Engineer: The target is the antitoxin Xre/MbcA/ParS-like toxin-binding domain-containing protein from Micrococcales, and the binder is a nanobody. Residues are numbered sequentially along each chain shown.
Target sequence: MDSTTFVQVMQEIGTAGLSQTEVARAVGASPRTVQTWAAGSNQPRGVRAQRLLDVRLMVQKLGDIYTAEGIRIWLHSRNEHLGLTRPIDRLSQGDVDEVLREVESLHGGW
Starting nanobody: DVQLQESGGGLVQAGGSLRLSCAASGSISSLDLMGWWRQAPGKEREFVARIRRDGRTKLADSVKGRFTISIDSAENTLALQMNRLKPEDTAVYYCFALNVNRYWGQGTQVTVSS

Predicted structure:
Amino acid sequence: MDSTTFVQVMQEIGTAGLSQTEVARAVGASPRTVQTWAAGSNQPRGVRAQRLLDVRLMVQKLGDIYTAEGIRIWLHSRNEHLGLTRPIDRLSQGDVDEVLREVESLHGGW
Amino acid sequence: DVQLQESGGGLVQAGGSLRLSCAASGSISSLDLMGWWRQAPGKEREFVARIRRDGRTKLADSVKGRFTISIDSAENTLALQMNRLKPEDTAVYYCFALNVNRYWGQGTQVTVSS
Repeated sequence: MDSTTFVQVMQEIGTAGLSQTEVARAVGASPRTVQTWAAGSNQPRGVRAQRLLDVRLMVQKLGDIYTAEGIRIWLHSRNEHLGLTRPIDRLSQGDVDEVLREVESLHGGW
Repeated sequence: DVQLQESGGGLVQAGGSLRLSCAASGSISSLDLMGWWRQAPGKEREFVARIRRDGRTKLADSVKGRFTISIDSAENTLALQMNRLKPEDTAVYYCFALNVNRYWGQGTQVTVSS
């Protein structure tokens, strides 16, 4: 996957309602580093690339249910299935897989 | 809080039609999605159909062309029109709604006899 493809990934995530700061927390990078991915002057590698693609998958699945504003509300609301923690905080702790699993549960194979 | 109440279930012969309704009450303006799931004896609960706030619908492959999902916004009532019913459609049908929380109805039995 090249840097142009990750620009498109970043655009999709942004359109879904996540800020670059929120993406940075989720993938374990600085906001400045994430800005370089969005600009196409650099690209994520390794675990950061995997986490970014997981975030895109998450927002695609949430977008089947919610608007961009709804996605933001969901991410910033205490979630009973995440022990009353906020999904955005769980993402920043590196729990991308657990949050994605909860999103898949909402989606329900639909 | 949102409360869901299903109605319209019953016994029908194969090839027949049935219309399920789900009345929604409470904080319904916050709902993003409503839909129907079903559970046959000895099987896992499975997706049937859903409708988003913007009116977009999705149906399970097994019911496409036979079932139609709609919402009457004036009555706050979700409907599932089921045509050309088959014995394999026999199940308890559950109304489902979603915002940041999930809501389920009690279920209504649909039995399709051969």
All structures here are computed models, and whether a mutation helps or hurts binding is likewise a computed prediction that no experiment has checked. The first trial is R102K, in CDR3. Is it affinity-enhancing, affinity-reducing or neutral toward the target?

Analyst: Affinity-reducing, by prediction, so R102 stays in the baseline. Lysine keeps arginine's positive charge but has a smaller, simpler head group. Neither version has a pose reliable enough to read contacts from, so the structures don't explain the drop.

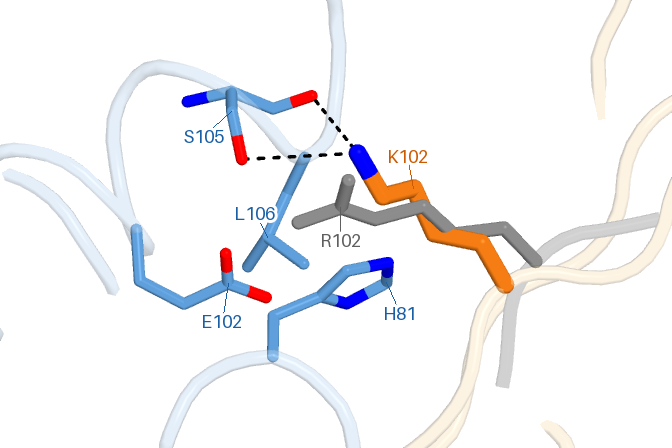
R102K in close-up, old side chain gray and new one orange, with target residues H81, E102, S105 and L106 in blue. The close-ups each come from a single predicted structure, whose polar contacts are dashed; the description keeps to bonds found in a majority of the models.

Engineer: Next, two mutations together: L33Y in CDR1 and F96V in CDR3. Is this variant worth pursuing for binding?

Analyst: No, it is predicted to bind worse, and the baseline is unchanged. One mutation puts a larger, aromatic side chain in CDR1, and the other swaps an aromatic ring for a small aliphatic group in CDR3. The binder still can't be placed with confidence, so neither change can be singled out as the cause.

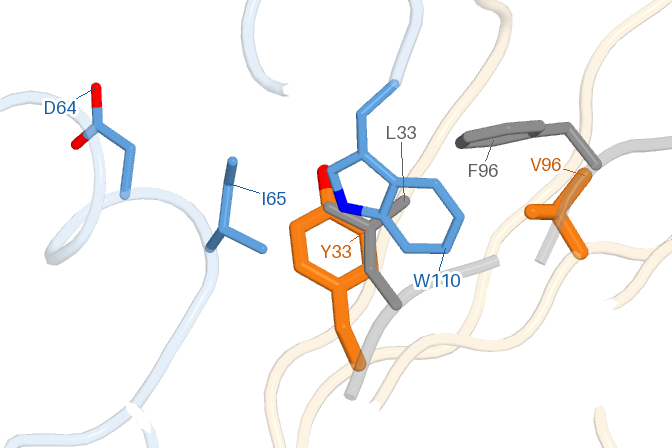
L33Y and F96V in close-up, with target residues D64, I65 and W110.

Engineer: If D32W, in CDR1, were the only difference from the baseline, would binding remain the same?

Analyst: No, it is predicted to decrease, so D32 stays. The mutation trades a small, negatively charged side chain for a large aromatic one. Without a dependable pose before or after, there is no contact to blame.

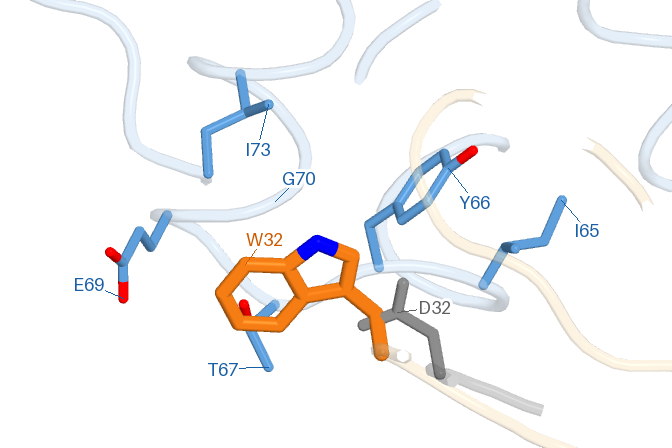
D32W in close-up, with target residues I65, Y66, T67, E69, G70 and I73.

Engineer: Now R102K again, this time joined by L98F, also in CDR3. How would you classify the pair?

Analyst: Affinity-reducing, on the prediction, and neither mutation is kept. L98F replaces a flexible aliphatic side chain with a flat aromatic ring. R102K was also predicted to weaken binding alone, so the pair doesn't show what L98F does by itself. The pose remains too uncertain to help.

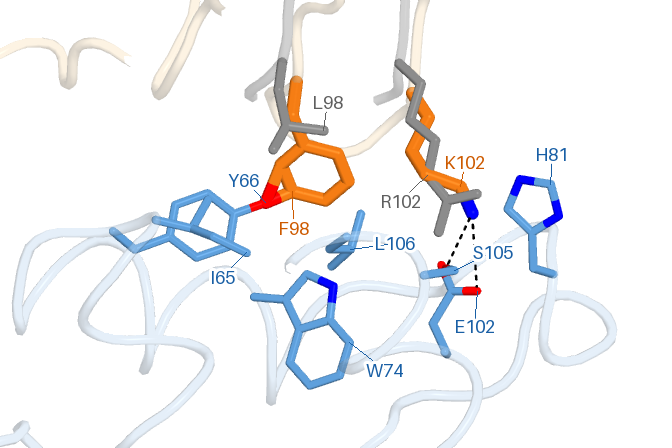
L98F and R102K in close-up, with target residues I65, Y66, W74, H81, E102, S105 and L106.

Engineer: R102L keeps a long side chain at 102 but removes its charge. Worth pursuing for binding?

Analyst: No, the prediction is weaker binding, and R102 stays. Leucine can't form the salt bridges or side-chain H-bonds open to arginine. Whether that matters here can't be read from the models, since neither gives a trustworthy interface.

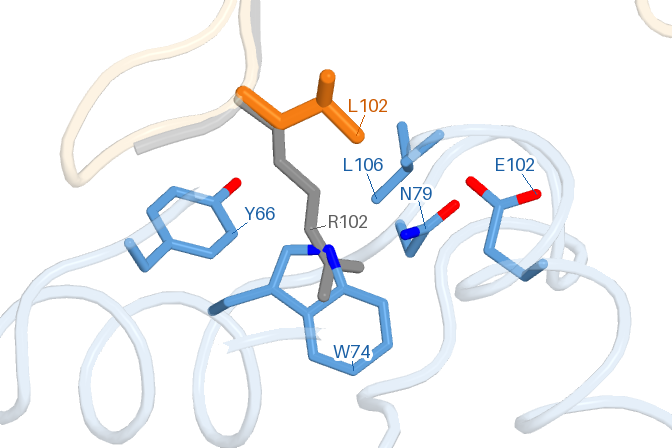
R102L in close-up, with the old binder laid onto the new pose and target residues Y66, W74, N79, E102 and L106.

Engineer: Take L98I in CDR3, one aliphatic side chain for another of the same size. Would binding remain the same?

Analyst: No, it is predicted to increase, and by a large margin. I98 joins the baseline. L98 had no reliable contacts, whereas I98 is modelled against the target's I65 and Y66, in a binder that now has a confident pose. Isoleucine is branched closer to the backbone than leucine, and that shape may suit this greasy patch better.

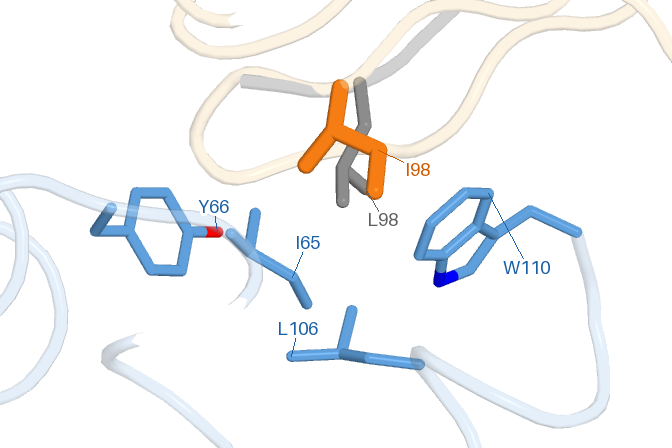
L98I in close-up, with target residues I65, Y66, L106 and W110.

Engineer: With I98 in place, the next trial pairs F96Y and N101T, both in CDR3. Enhancing, reducing or neutral?

Analyst: Neutral, by prediction, so the baseline keeps F96 and N101. F96 rests on the target's G109, near its C-terminal end, and Y96 loses that contact. N101 only grazes E80, while T101 forms an H-bond with it. One contact fades as another appears, which may be why the pair comes out level.

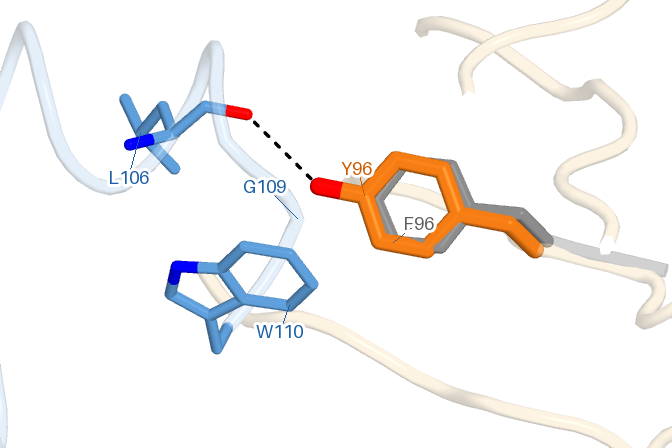
F96Y in close-up, with target residues L106, G109 and W110.

Engineer: D32P puts a rigid, uncharged residue in CDR1. Is it worth pursuing for binding?

Analyst: Not from this baseline: it is predicted to bind far worse, so D32 stays. D32 lies against the target's Y66, and with P32 the confident pose disappears altogether. Proline restricts the backbone, so it may disturb the loop's shape, though the contacts alone can't establish that.

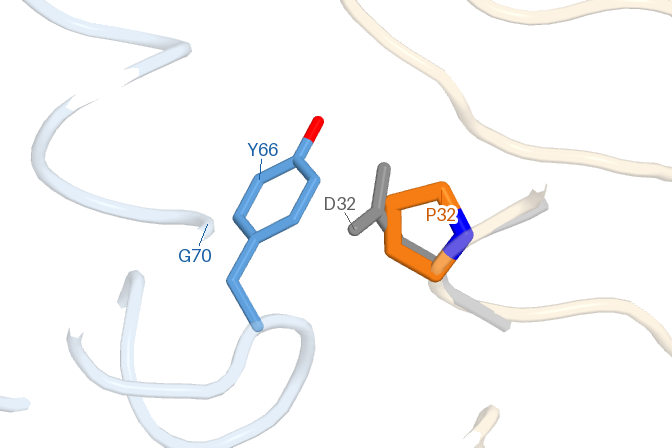
D32P in close-up, with target residues Y66 and G70.

Engineer: R102K comes back, now on a baseline carrying I98. If it were the only difference, would binding remain the same?

Analyst: No, this time it is predicted to increase, and K102 is carried forward. R102 has a salt bridge with the target's E102, H-bonds to S105 and its backbone, and packing against H81, S105 and L106. K102 gives up the salt bridge, but its side chain H-bonds to the backbone of S105 and L106 and still packs on L106. Elsewhere, the binder's R50 gains a salt bridge with D64, which may help offset the loss.

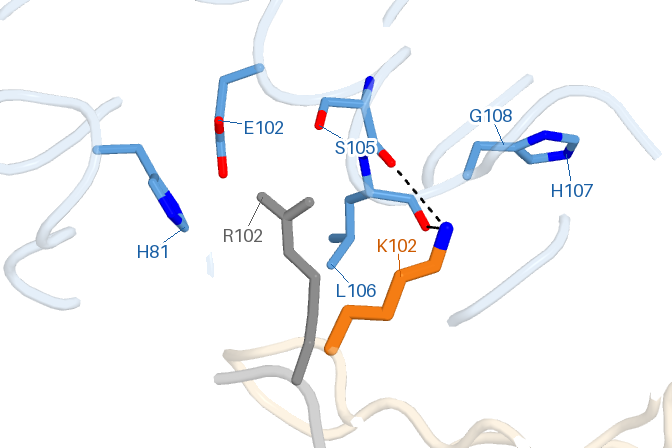
R102K in close-up, with target residues H81, E102, S105, L106, H107 and G108.

Engineer: Over to CDR2 and R52L, which swaps a charged side chain for a greasy one. How do you classify it?

Analyst: Strongly affinity-reducing, according to the prediction, so R52 stays. The arginine side chain H-bonds to the backbone of the target's G63. Leucine's side chain can't form an H-bond, and the modelled pose is no longer confident. Losing that polar anchor is a likely reason.

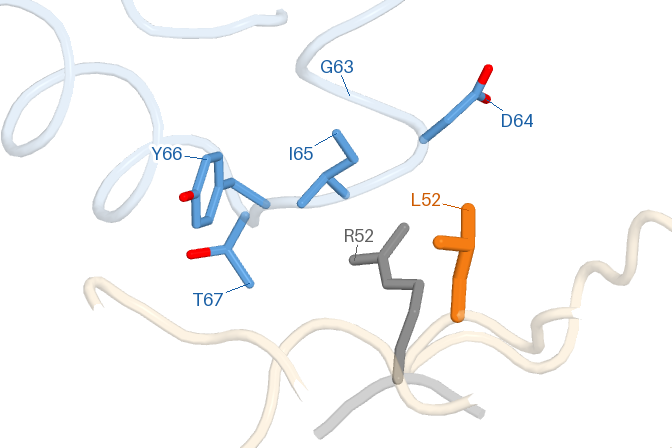
R52L in close-up, with target residues G63, D64, I65, Y66 and T67.

Engineer: D32P again, on the K102 baseline and together with R56K in CDR2. Is the pair worth pursuing for binding?

Analyst: Yes, it is predicted to bind better, and both mutations enter the baseline. P32 keeps the packing on Y66 that D32 had, while position 56 has no steady target contact before or after. The gains lie in CDR3: V100's backbone H-bonds to W74, and N101 H-bonds to N79. Against that, the binder's D1 now sits near E80, an unfavorable pairing of like charges. D32P looked poor earlier, but both K102 and K56 are new since then, so the credit can't be assigned.

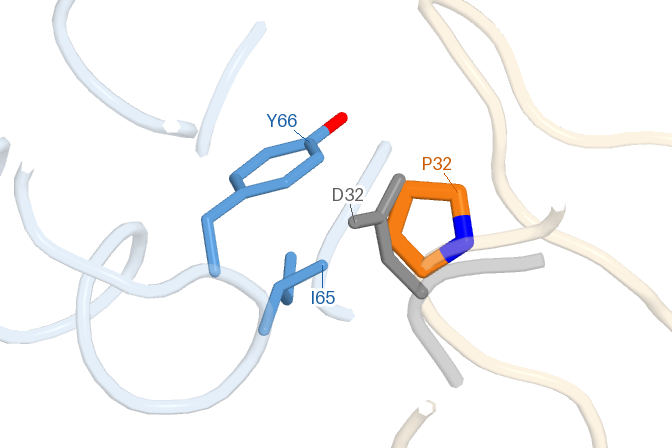
D32P in close-up, with target residues I65 and Y66.

Engineer: R52S offers a short polar side chain in place of the arginine. Would binding remain the same?

Analyst: No, it is predicted to decrease sharply, and the baseline holds. R52 still makes its H-bond to the backbone of G63, and the variant has no confident pose. Serine can form H-bonds, but it is much shorter than arginine and probably can't reach as far.

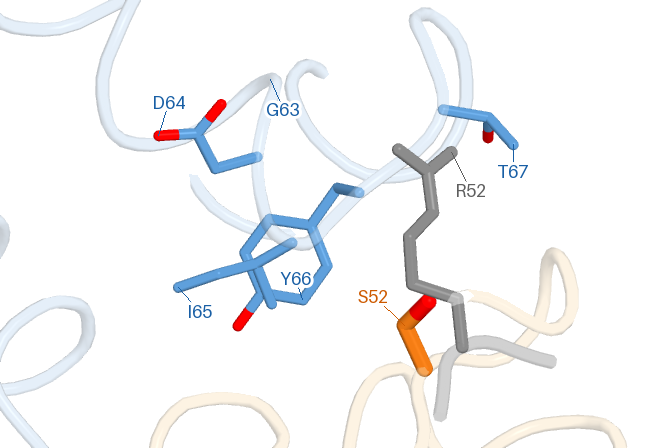
R52S in close-up, with target residues G63, D64, I65, Y66 and T67.

Engineer: Two CDR3 mutations next: F96Y, seen before with N101T, and now N99D. Enhancing, reducing or neutral?

Analyst: Affinity-enhancing, the prediction says, so Y96 and D99 are carried forward. F96 packs on the target's W110, and Y96 has no steady contact. Residue 99 H-bonds to Y66 through its own backbone, before and after. The rest of the interface shifts: L33 and F47 leave W110 and R50 loses its salt bridge with D64, while W37 packs on G109, R45 H-bonds to the backbone of G109, and K102 adds an H-bond to the backbone of G108. Those new contacts with the target's tail may outweigh the losses, but the two mutations can't be separated.

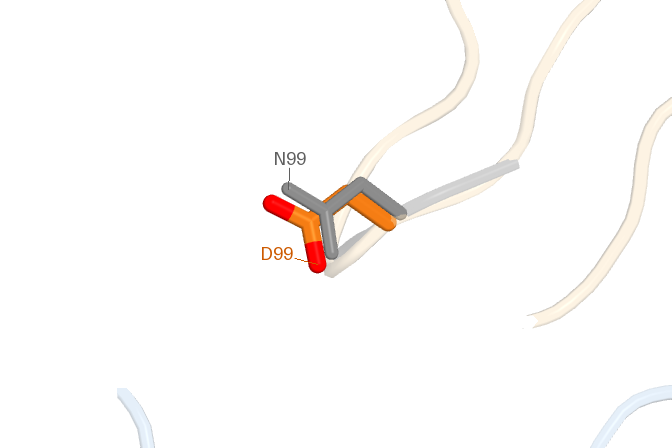
N99D in close-up, with no target residue near enough to be drawn.

Engineer: R52S is tried again on this new baseline. Is it worth pursuing for binding now?

Analyst: No, it is again predicted to bind far worse, and R52 remains. The arginine now packs on I65 as well as H-bonding to the backbone of G63. With serine, no confident pose is left, in keeping with a side chain too small to do both jobs.

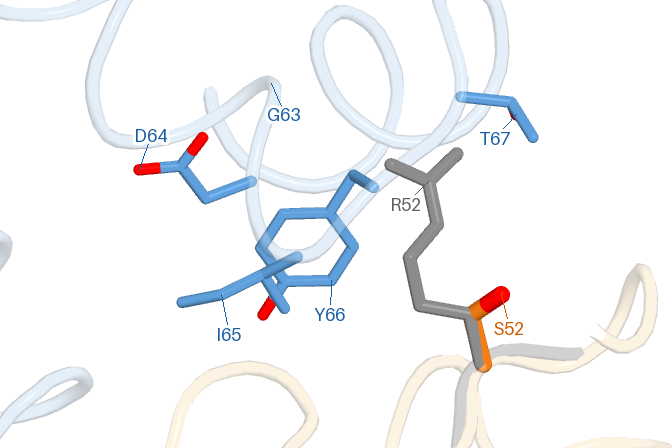
R52S in close-up, with the variant laid onto the earlier design's pose and target residues G63, D64, I65, Y66 and T67.

Engineer: In CDR1, P32D restores the original aspartate, and L33A trims its neighbor. Together, do they leave binding the same?

Analyst: No, a large decrease is predicted, and P32 and L33 stay. D32 still packs on Y66, but A33 hardly reaches I65, where L33 packs. The binder gains a salt bridge from K58 to D64 and packing of Y94 on W110. It loses I98's packing on L106, V100's backbone H-bond to W74 and N101's H-bond to N79. Alanine's small size may leave I65 poorly covered, though the pair was only tested together.

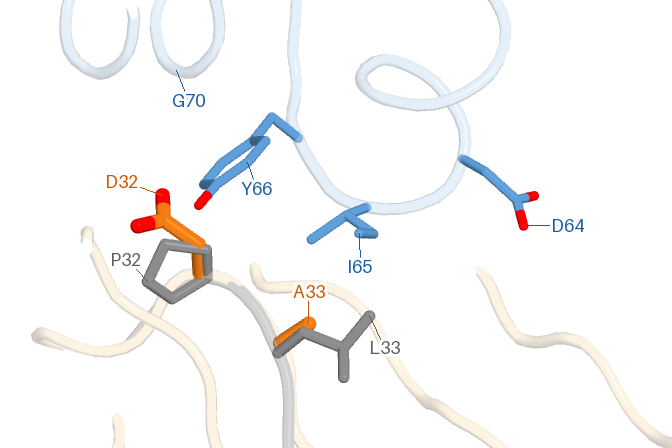
P32D and L33A in close-up, with target residues D64, I65, Y66 and G70.

Engineer: R52M gives position 52 a long, flexible side chain without a charge. How does it classify?

Analyst: Affinity-reducing by a wide margin, as predicted, so the arginine stays. Methionine has the length to touch I65, but it is a poor stand-in for arginine's H-bond to the backbone of G63. The confident pose is lost once more, which suggests that greasy bulk alone isn't enough here.

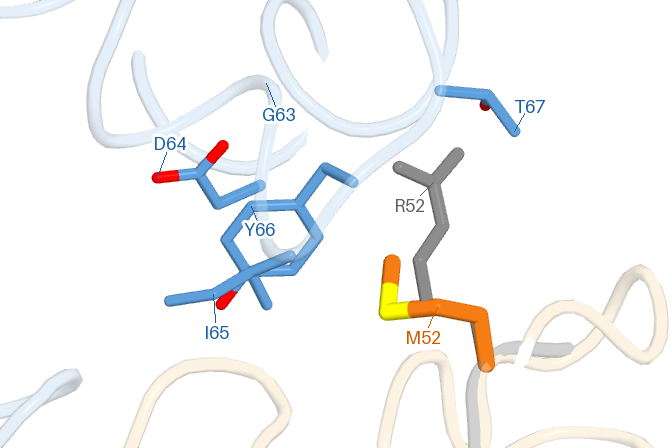
R52M in close-up, with the variant laid onto the earlier design's pose and target residues G63, D64, I65, Y66 and T67.

Engineer: The next trial combines L33S in CDR1 with Y103D at the end of CDR3. Worth pursuing for binding?

Analyst: No, weaker binding is predicted, and the baseline stands. L33 packs on I65, and S33 scarcely meets it. Y103 makes only slight contact with E80, and D103 makes none that lasts. V100 also loses its packing on S77. Small, polar serine is a weak match for greasy I65, which may contribute, but Y103D could matter too.

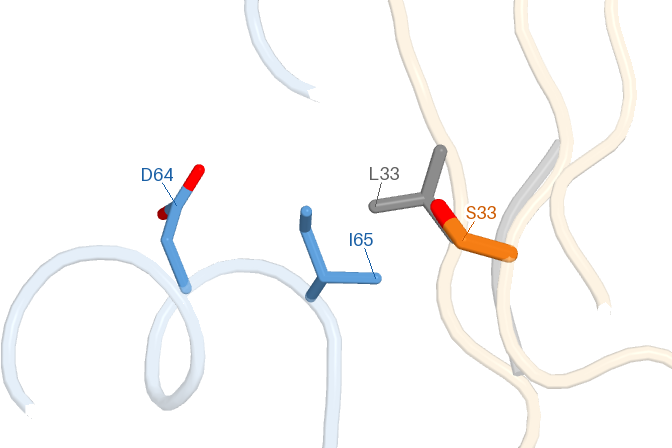
L33S in close-up, with target residues D64 and I65.

Engineer: R50K in CDR2 keeps the positive charge. If that were the only change, would binding remain the same?

Analyst: No, it is predicted to fall steeply, so R50 stays. The surprise is that R50 has only a marginal contact with D64 in this baseline, yet the lysine variant has no confident pose. Charge is conserved, so it can't be the whole story, and the listed contacts don't explain the size of the drop.

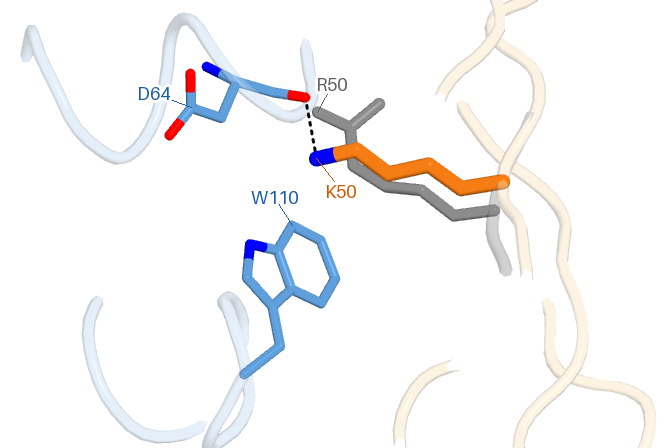
R50K in close-up, with target residues D64 and W110.

Engineer: Last in this set, P32L in CDR1, a flexible greasy side chain for a rigid one. Enhancing, reducing or neutral?

Analyst: Affinity-reducing, by prediction, and P32 is kept. P32 packs on Y66, and L32 has no steady contact. The neighboring L31 moves onto Y66, G70 and I73 instead, yet that extra greasy contact doesn't rescue the prediction. Proline's rigidity may help hold the loop in a useful shape.

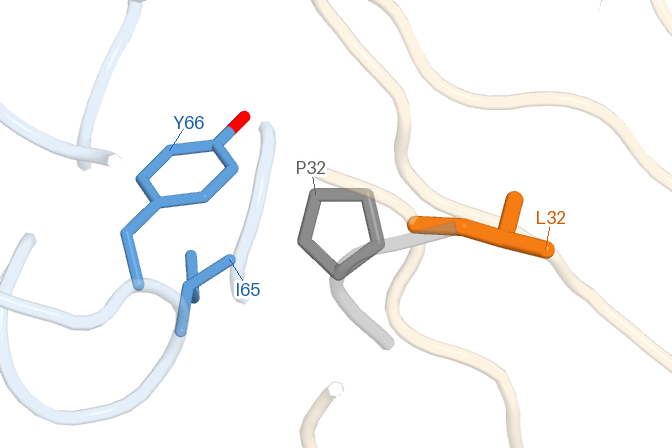
P32L in close-up, with target residues I65 and Y66.

Engineer: Which design is the best overall, then?

Analyst: The one that came out of the F96Y and N99D trial. It also carries L98I, R102K, D32P and R56K, and it is predicted to bind far better than the starting nanobody, with a confident modelled interface.
Final design: DVQLQESGGGLVQAGGSLRLSCAASGSISSLPLMGWWRQAPGKEREFVARIRRDGKTKLADSVKGRFTISIDSAENTLALQMNRLKPEDTAVYYCYAIDVNKYWGQGTQVTVSS

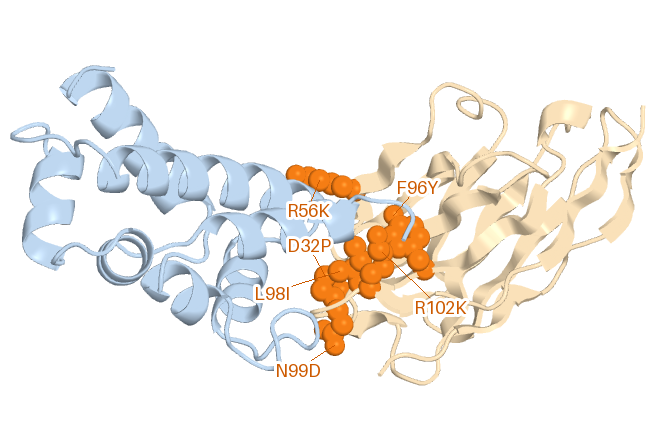
The whole final complex, with the target pale blue, the binder pale orange, and the side chains that differ from the start shown as orange spheres.

Engineer: What does this target want from a binder?

Analyst: The predictions favor greasy side chains of the right shape around the target's I65, Y66 and L106. I98 is the clearest case, since changing leucine to isoleucine alone brings a large predicted gain. L33 covers I65, and the smaller alanine and serine both fare worse there, though each came with a second mutation.

Position 52 calls for arginine, which H-bonds to the backbone of G63 and packs on I65. Leucine, serine and methionine all fail badly in the predictions. Position 50 also favors arginine over lysine, for reasons the contacts leave open.

Position 102 suits a positive side chain that can H-bond to the backbone near the target's C-terminal end, but lysine is favored over arginine only once I98 is present. Proline at 32 depends on its surroundings too: it looks poor alone in an earlier baseline, good alongside R56K in a later one, and better than leucine after that.

In the rest of CDR3, V100 packs on W74, S77 and N79, N101 H-bonds to N79, E80 and E102, and D99 holds Y66 through its backbone. F96Y is neutral with N101T and favorable with N99D, so its own value is unsettled. W37, R45 and W104 meet the glycines and W110 of the tail, but no trial tests them.

What to avoid is cutting back L33, replacing R52, or assuming that a like-for-like charge swap is safe. Negative charge near E80 is also a concern on general grounds, and D1 still sits there in the final design.